Student: The target is the bacterial HTH-type transcriptional regulator SarZ: MSEIPNKKMQLLGAWYAKLQRISNNLNGISQKHELSFEQFLVLEQIIEEDRNSPSELAIFFKTSMPAVSRKLNILQAKKLIHKIRGEQEDQRLMWVTVTPEGNDIYEAIKHELLMWGDEIDIKELNLMADVNHYLSQINHQEQPLNQV

The starting design is an 85-residue minibinder: HPTFAEQFEEVVQAGIAKVRAESKGMSYKERSDFNSKVKAPMAESQEAFIDQLEAQGGDPEEEAEIDAIMERFQKFLEEELAKAQ

Backbone model:
């Protein structure tokens, strides 16, 4: 009696459903303050980790410079950050600072996310982070988890 | 049917028309505030189209086209602000 293929599909489906519910809650909380969760994470990295240049943010998020620039443009347009440029001819010397409004919104969202944490405790979050790390290493070495 | 870049172009053209219609006679400060209020939802729209494109596998050329459309909109806003000085 071989139930391994059904088990793989059930686990994949459960994982997808769980990730979707988490993503919906994270965005739902952030949207109360007119941010996406990804926009909130950009603020977090600037405030908590001092990642205040586009290149540092692109490296951390493992994304392109244009993708970071688009998120920073949104935050600037909402007056949550300021862009500061270096000497006039060197556009590569750009960094950001968070405004008082940006910090207030960051703290409000952070507080609500921590209150929501009753549905997912720190132990579950640590397990999910460990699994995401493991999957990243597998994809670099050989094959995707699911080959059709 | 239209690409995401073509759809974003239509949004930007509507935004340009709105700016021209609603900003006549504004002072420099009024126009600066108005531009900020228009720019944020446009940047959100840009990101939404990028997200949809990425969900379909992405296309660096179409992403660059969407970004170029937004750059033209931002340049348009700067030009309108300069007229108020």
């Amino acid at each position: 009696m071989s139930e391994i293929p059904n088990k793989k599909m059930q686990l994949l489906g459960a994982w997808y459903a769980k990730l979707q519910r988490i993503s919906n809650n994270l965005n739902g909380i952030s949207q109360k303050h007119e941010l996406s969760f990804e926009q909130f994470l950009v603020l977090e990295q600037i405030i908590e980790e001092d990642r205040n240049s586009p290149s540092e943010l692109a490296i951390f998020f493992k994304t392109s410079m244009p993708a970071v620039s688009r998120k920073l443009n949104i935050l600037q347009a909402k007056k949550l950050i300021h862009k500061i440029r270096g000497e006039q001819e060197d556009q590569r010397l750009m960094w950001v600072t968070v405004t008082p409004e940006g910090n207030d919104i960051y703290e409000a969202i952070k507080h609500e996310l921590l209150m929501w944490g009753d549905e997912i405790d720190i132990k579950e979050l640590n397990l999910m982070a460990d699994v995401n790390h493991y999957l990243s290493q597998i994809n670099h070495q050989e094959q995707p988890l699911n080959q059709v | 049917h239209p690409t995401f870049a073509e759809q974003f172009e239509e949004v930007v053209q509507a935004g340009i028309a709105k700016v021209r219609a609603e900003s006549k006679g504004m002072s420099y400060k009024e126009r600066s505030d108005f531009n900020s209020k228009v720019k944020a939802p446009m940047a959100e729209s840009q990101e939404a189209f990028i997200d949809q494109l990425e969900a379909q596998g992405g296309d660096p050329e179409e992403e660059a086209e969407i970004d170029a459309i937004m750059e033209r909109f931002q340049k348009f806003l700067e030009e309108e602000l300069a007229k108020a000085q």

How does it sit?

Tutor: All structures and binding effects here are computed predictions, not measurements. The binder's second helix lies against a helical, positively charged patch. Its Lys39 and Ala40 touch target Ala77, while its Ala43, Glu44 and Glu47 surround target Ile74. Its Gln46 and Ile50 meet target Arg70, as does Asp67 from the third helix.

Student: Binder Ile50 rests against target Arg70. How does predicted binding shift, if at all, with Ile50Leu?

Tutor: It shifts sharply downward, and the mutant has no reliable placement on the target. Leucine is the same size but branches farther from the backbone, so its shape may fit poorly.

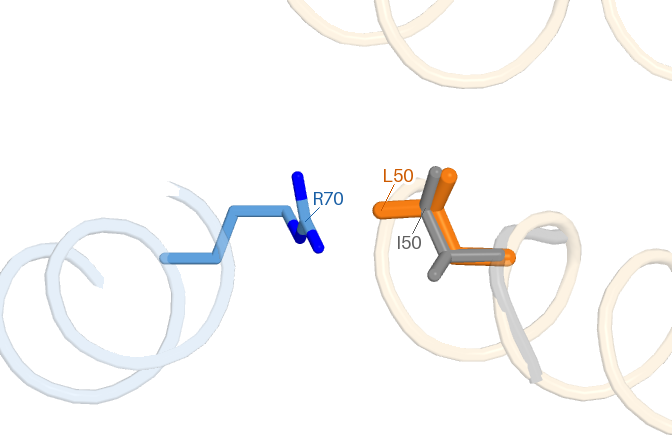
Ile50Leu overlaid on the earlier pose beside target Arg70, with the old side chain gray, the new one orange and target residues blue. Throughout, dashed lines are the polar contacts of just the one model drawn; the text goes by what most predictions agree on, which may be fewer bonds.

Student: Binder Glu44 hydrogen-bonds to target Gln39, touches Ile74 and forms a salt bridge with Lys78. Is predicted binding lower or higher after Glu44Asn?

Tutor: Much lower, with no dependable pose. Shorter and uncharged, asparagine probably cannot replace those links.

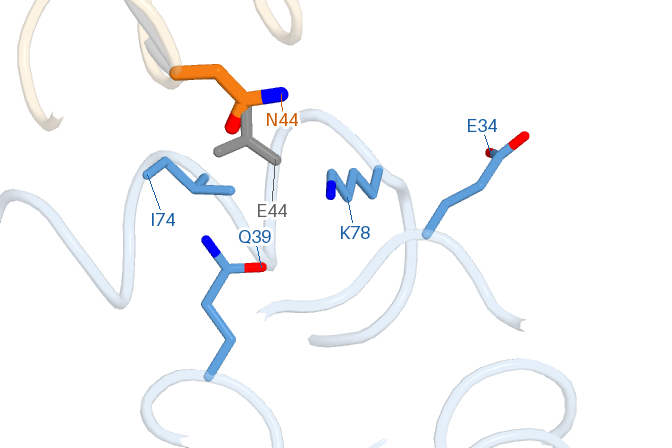
Glu44Asn overlaid on the earlier pose, near target Gln39, Ile74 and Lys78.

Student: Binder Glu47 pairs with target Lys71 and touches Ile74. Would Glu47Arg be predicted to mature affinity?

Tutor: No, predicted affinity erodes severely, and the docking becomes uncertain. Reversing the charge likely turns attraction to target Lys71 into repulsion.

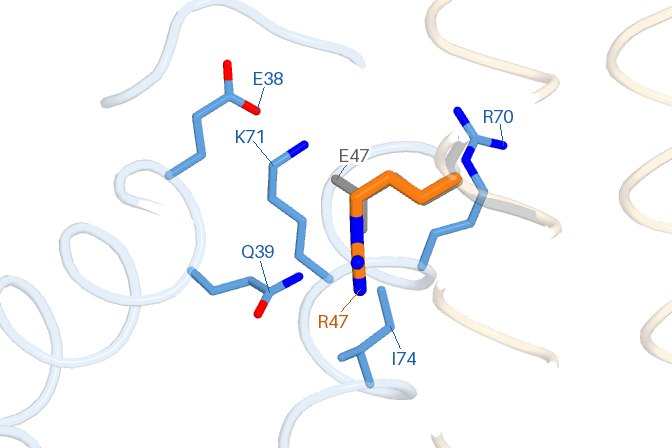
Glu47Arg overlaid on the earlier pose, near target Glu38, Lys71 and Ile74.

Student: Back at the glutamate facing target Gln39, Ile74 and Lys78, is Glu44Ala harmful or helpful to the modelled complex?

Tutor: Very harmful, and no clear arrangement emerges. Alanine suits helices, so the missing side-chain contacts are the likelier cause.

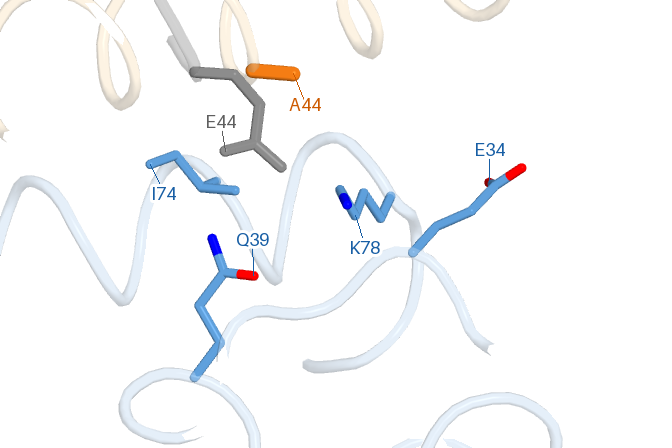
Glu44Ala with target Gln39, Ile74 and Lys78.

Student: Would Glu44Gly, removing that same side chain entirely, be worth keeping?

Tutor: No, predicted binding declines steeply, leaving the pose unresolved. Glycine offers target Lys78 no charged partner and may also loosen the helix.

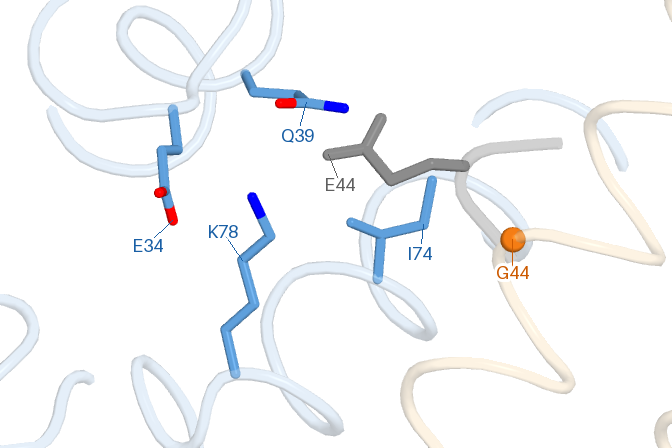
Glu44Gly with target Gln39, Ile74 and Lys78.

Student: Binder Asp67 lies against target Arg70 in a salt bridge. Which way does Asp67Tyr shift computed binding?

Tutor: Far downward, with no trustworthy placement. Losing the charge, adding a bulky ring, or both could be responsible.

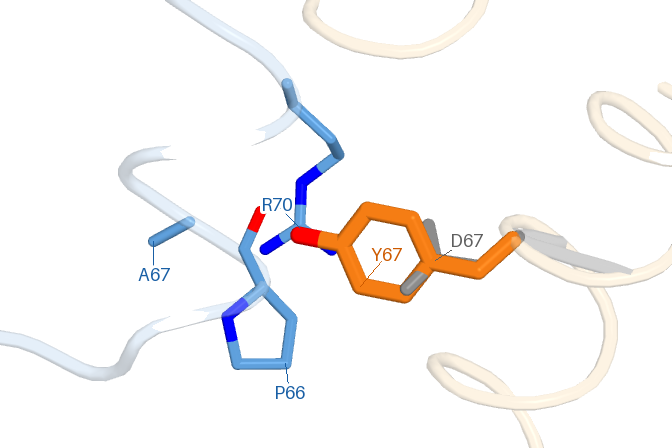
Asp67Tyr overlaid on the earlier pose, near target Pro66, Ala67 and Arg70.

Student: Glu44Tyr puts a ring where glutamate meets target Ile74 and Lys78. Is it expected to mature affinity?

Tutor: No, expected affinity falls greatly, and the binder's position is uncertain. Small and large replacements both fare badly, suggesting that glutamate's charge and reach matter.

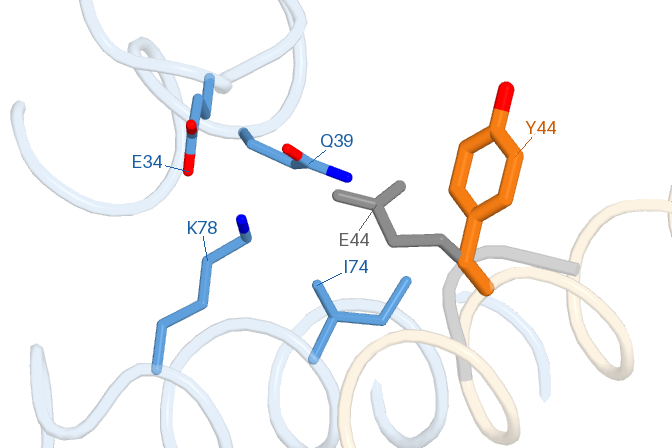
Glu44Tyr with target Gln39, Ile74 and Lys78.

Student: Binder Lys39 touches target Ala77. Is Lys39Gln harmful or helpful in the prediction?

Tutor: Helpful, and this becomes the working design. The glutamine keeps that contact and hydrogen-bonds to target Gln76. Shedding a positive charge near the target's lysines may also help. The pose shifts: binder Ser36 reaches target Lys79, and binder Ala43 and Gln46 reach target Asn73. Meanwhile binder Ala40 leaves target Ala77, and Glu44 loses its contact with target Ile74 and its salt bridge.

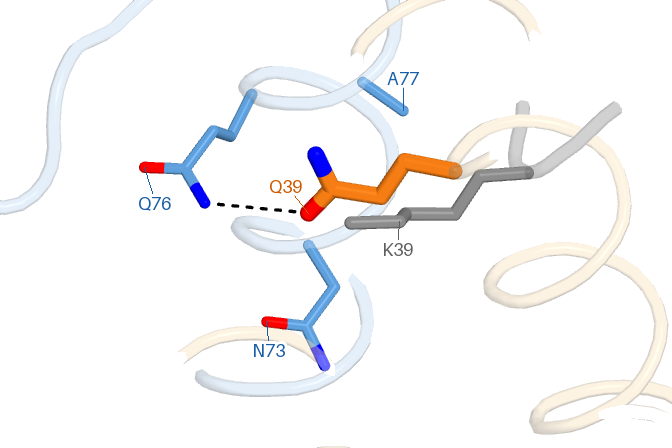
Lys39Gln with target Asn73, Gln76 and Ala77.

Student: Binder Ser27 sits in a loop without lasting target contact. Is Ser27Asn worth adopting?

Tutor: Not especially; predicted binding barely changes. Asparagine finds no regular partner either, so serine stays.

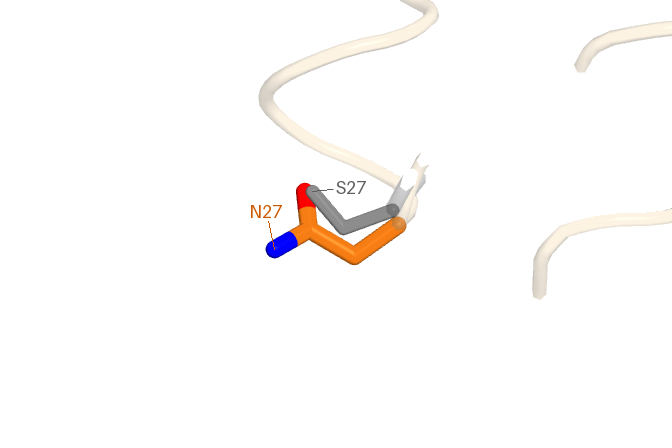
Ser27Asn, with no target residue close enough to draw.

Student: How does modelled binding shift with Ile50Ala, which trims the side chain resting on target Arg70?

Tutor: It shifts upward, making Lys39Gln/Ile50Ala the working design. Alanine still touches the arginine. Binder Ala40 and Glu44 regain their lost contacts, while the hydrogen bonds to target Gln76 and Asn73 and binder Ser36's packing disappear. Given the leucine result, this spot may be cramped, with a small side chain fitting more easily.

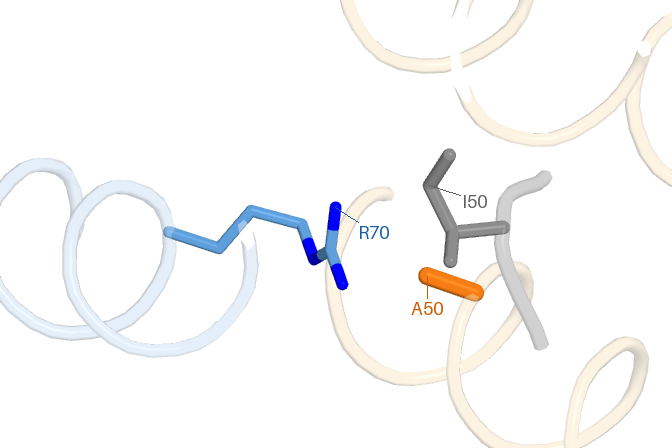
Ile50Ala with target Arg70.

Student: Binder Asp67 still pairs with target Arg70. Is predicted binding lower or higher after Asp67Glu?

Tutor: Lower. Glutamate keeps the bridge, touches target Pro66 and hydrogen-bonds to target Ser69, but the contact changes that accompany Ile50Ala are reversed, costing binder Glu44 its salt bridge. The extra length may nudge the binder into a less favorable position.

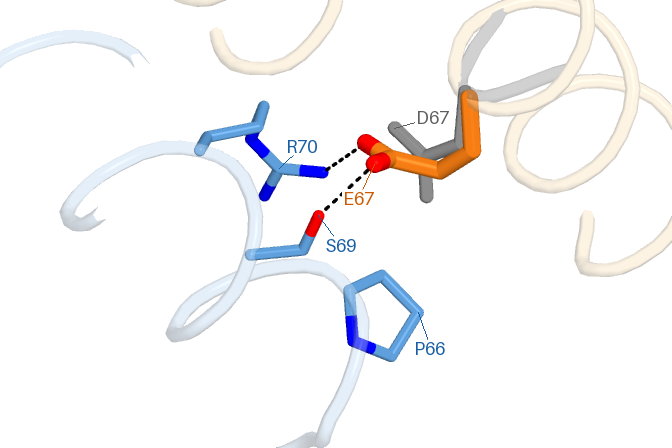
Asp67Glu near target Pro66, Ser69 and Arg70, with the old binder overlaid on the new pose.

Student: Binder Gln46 leans on target Arg70. Would Gln46Glu count as affinity-maturing in the model?

Tutor: No, predicted affinity stays flat, so glutamine remains. Glutamate touches the arginine without forming a salt bridge, and elsewhere binder Asp33 loses its bridge to target Lys79.

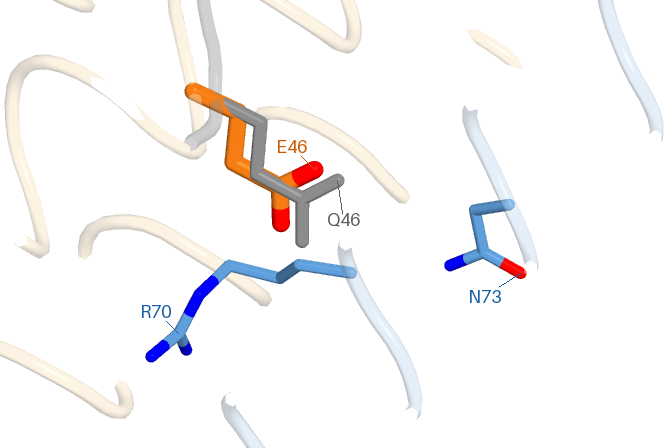
Gln46Glu with target Arg70 and Asn73.

Student: In this working design, Ser27 still lacks a steady target partner. Is Ser27Asn harmful or helpful now?

Tutor: Neither; it is predicted to be roughly neutral and is left out. The asparagine again makes no lasting contact.

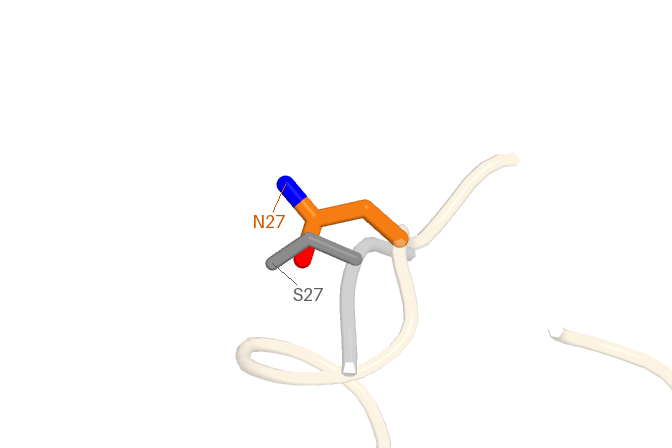
Ser27Asn, with no target residue in drawing range.

Student: Binder His1 has no consistent target contact either. Would His1Gln be worth keeping?

Tutor: Not especially; computed binding hardly moves, presumably because glutamine at this end of the chain also stays clear of the interface.

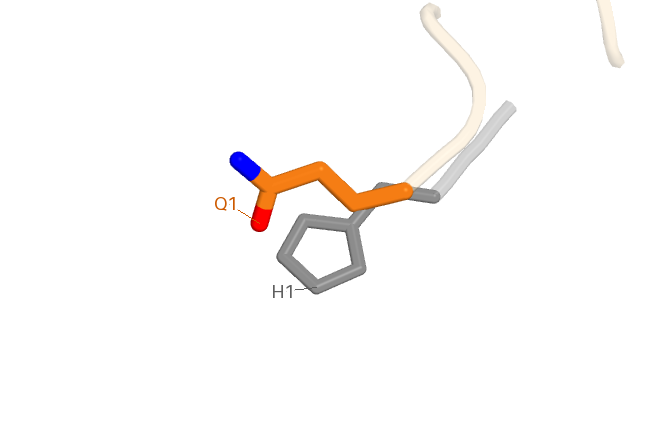
His1Gln, with no target residue near enough to show.

Student: Binder Ser36 only grazes target Ala77 and Lys79. Does Ser36Tyr shift predicted binding?

Tutor: Not appreciably, so serine stays. Tyrosine settles against both residues, but added contact does not always bring a predicted gain.

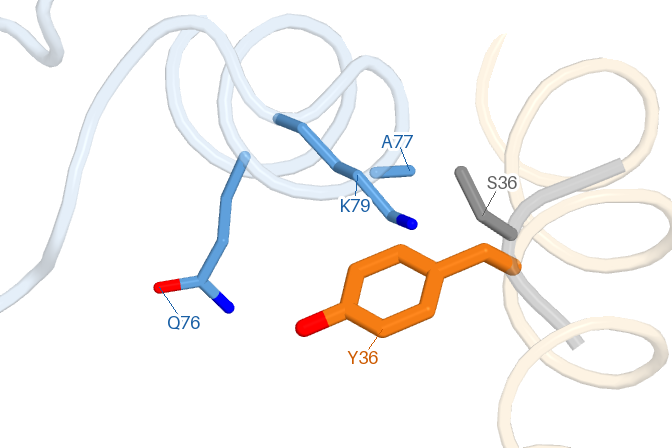
Ser36Tyr with target Gln76, Ala77 and Lys79.

Student: Binder Glu44 currently touches target Ile74 and pairs with Lys78. Is modelled binding lower or higher with Glu44Asn in this background?

Tutor: Lower. Asparagine only brushes target Gln39 and Ile74, and the salt bridge is gone. New contacts from binder Ser36, Gln46 and Gln74 apparently cannot compensate.

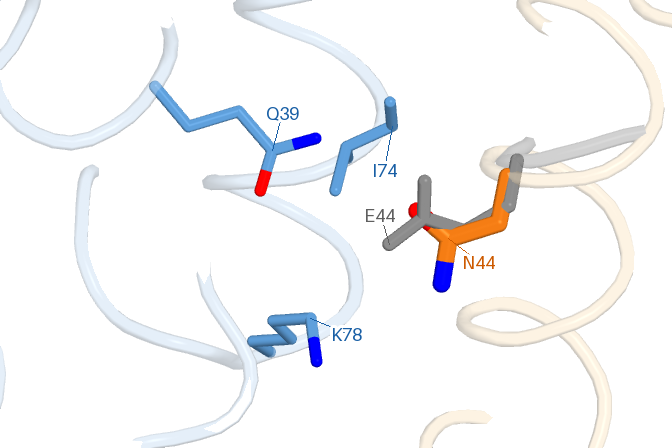
Glu44Asn with target Gln39, Ile74 and Lys78.

Student: Binder Glu47 still bridges to target Lys71 and rests on Ile74. Is Glu47Gln expected to mature affinity?

Tutor: No, it erodes predicted affinity. Glutamine keeps the packing but loses the bridge. Binder Gln46 and Gln74 gain hydrogen bonds to target Asn73, while binder Ala40 leaves target Ala77. Since glutamine is about the size of glutamate, charge is probably what matters.

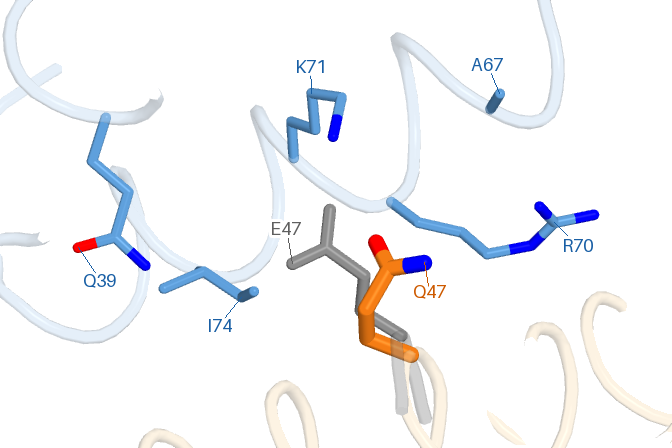
Glu47Gln with target Arg70, Lys71 and Ile74.

Student: Binder Ser32 makes glancing contact with target Lys79. Does Ser32Tyr harm or help the modelled complex?

Tutor: Neither, and it is not carried forward. The ring finds no stable hold on the target.

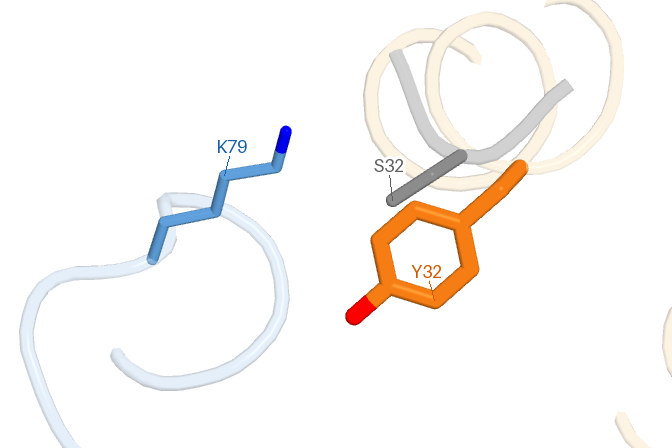
Ser32Tyr with target Lys79.

Student: Binder Met42 is on the second helix but has no steady target contact. Would Met42Val be worth keeping?

Tutor: Yes, predicted binding improves, and the substitution joins the working design. Valine makes no steady contact either. Elsewhere, binder Ser36 meets target Lys79, and binder Gln46 and Gln74 hydrogen-bond to target Asn73, while binder Ala40 and Glu63 lose their packing against target Ala77 and Arg70, respectively. The same gains appear with Glu44Asn, so contacts alone don't explain the result. Valine may alter how the binder's own helices fit together.

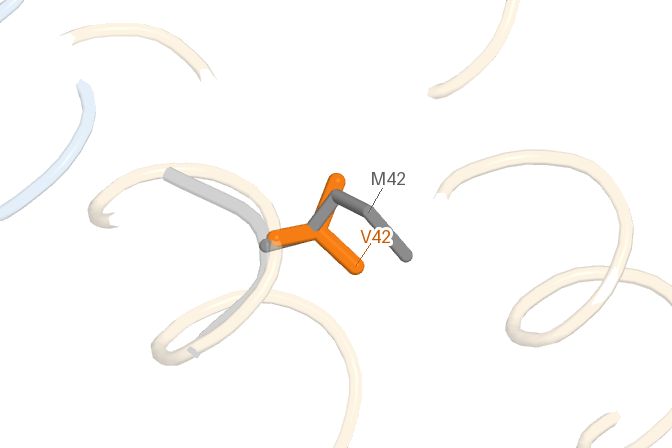
Met42Val, with no target residue close enough to draw.

Student: Which design comes out best overall?

Tutor: Lys39Gln/Met42Val/Ile50Ala, which has a confidently modelled interface and is predicted to bind far better than the start. Its sequence is: HPTFAEQFEEVVQAGIAKVRAESKGMSYKERSDFNSKVQAPVAESQEAFADQLEAQGGDPEEEAEIDAIMERFQKFLEEELAKAQ

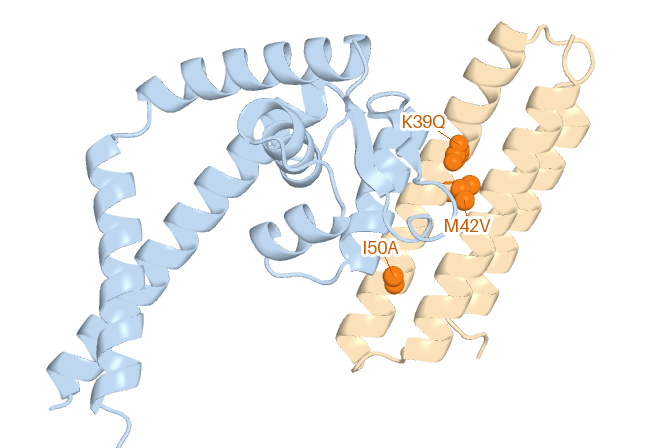
The whole final complex, with the target pale blue, the binder pale orange and the side chains that differ from the start as orange spheres.

Student: So what does SarZ want from a binder?

Tutor: The predictions favor acidic side chains matched to its basic patch: binder Glu44 with target Lys78, Glu47 with target Lys71, and Asp67 with target Arg70. Binder Glu63 and Asp33 add bridges to target Arg70 and Lys79, and binder Gln46 and Gln74 hydrogen-bond to target Asn73. Among these polar links, binder Ala43 and the stems of Glu44 and Glu47 cover target Ile74.

On the binder, they also favor neutral glutamine over lysine at 39, valine over methionine at 42, and a small alanine at 50. Tyrosine at 32 or 36 and the loop substitutions offer no predicted gain. They argue against replacing Glu44, neutralizing or reversing Glu47, enlarging Asp67 even with its charge intact, and placing leucine at 50.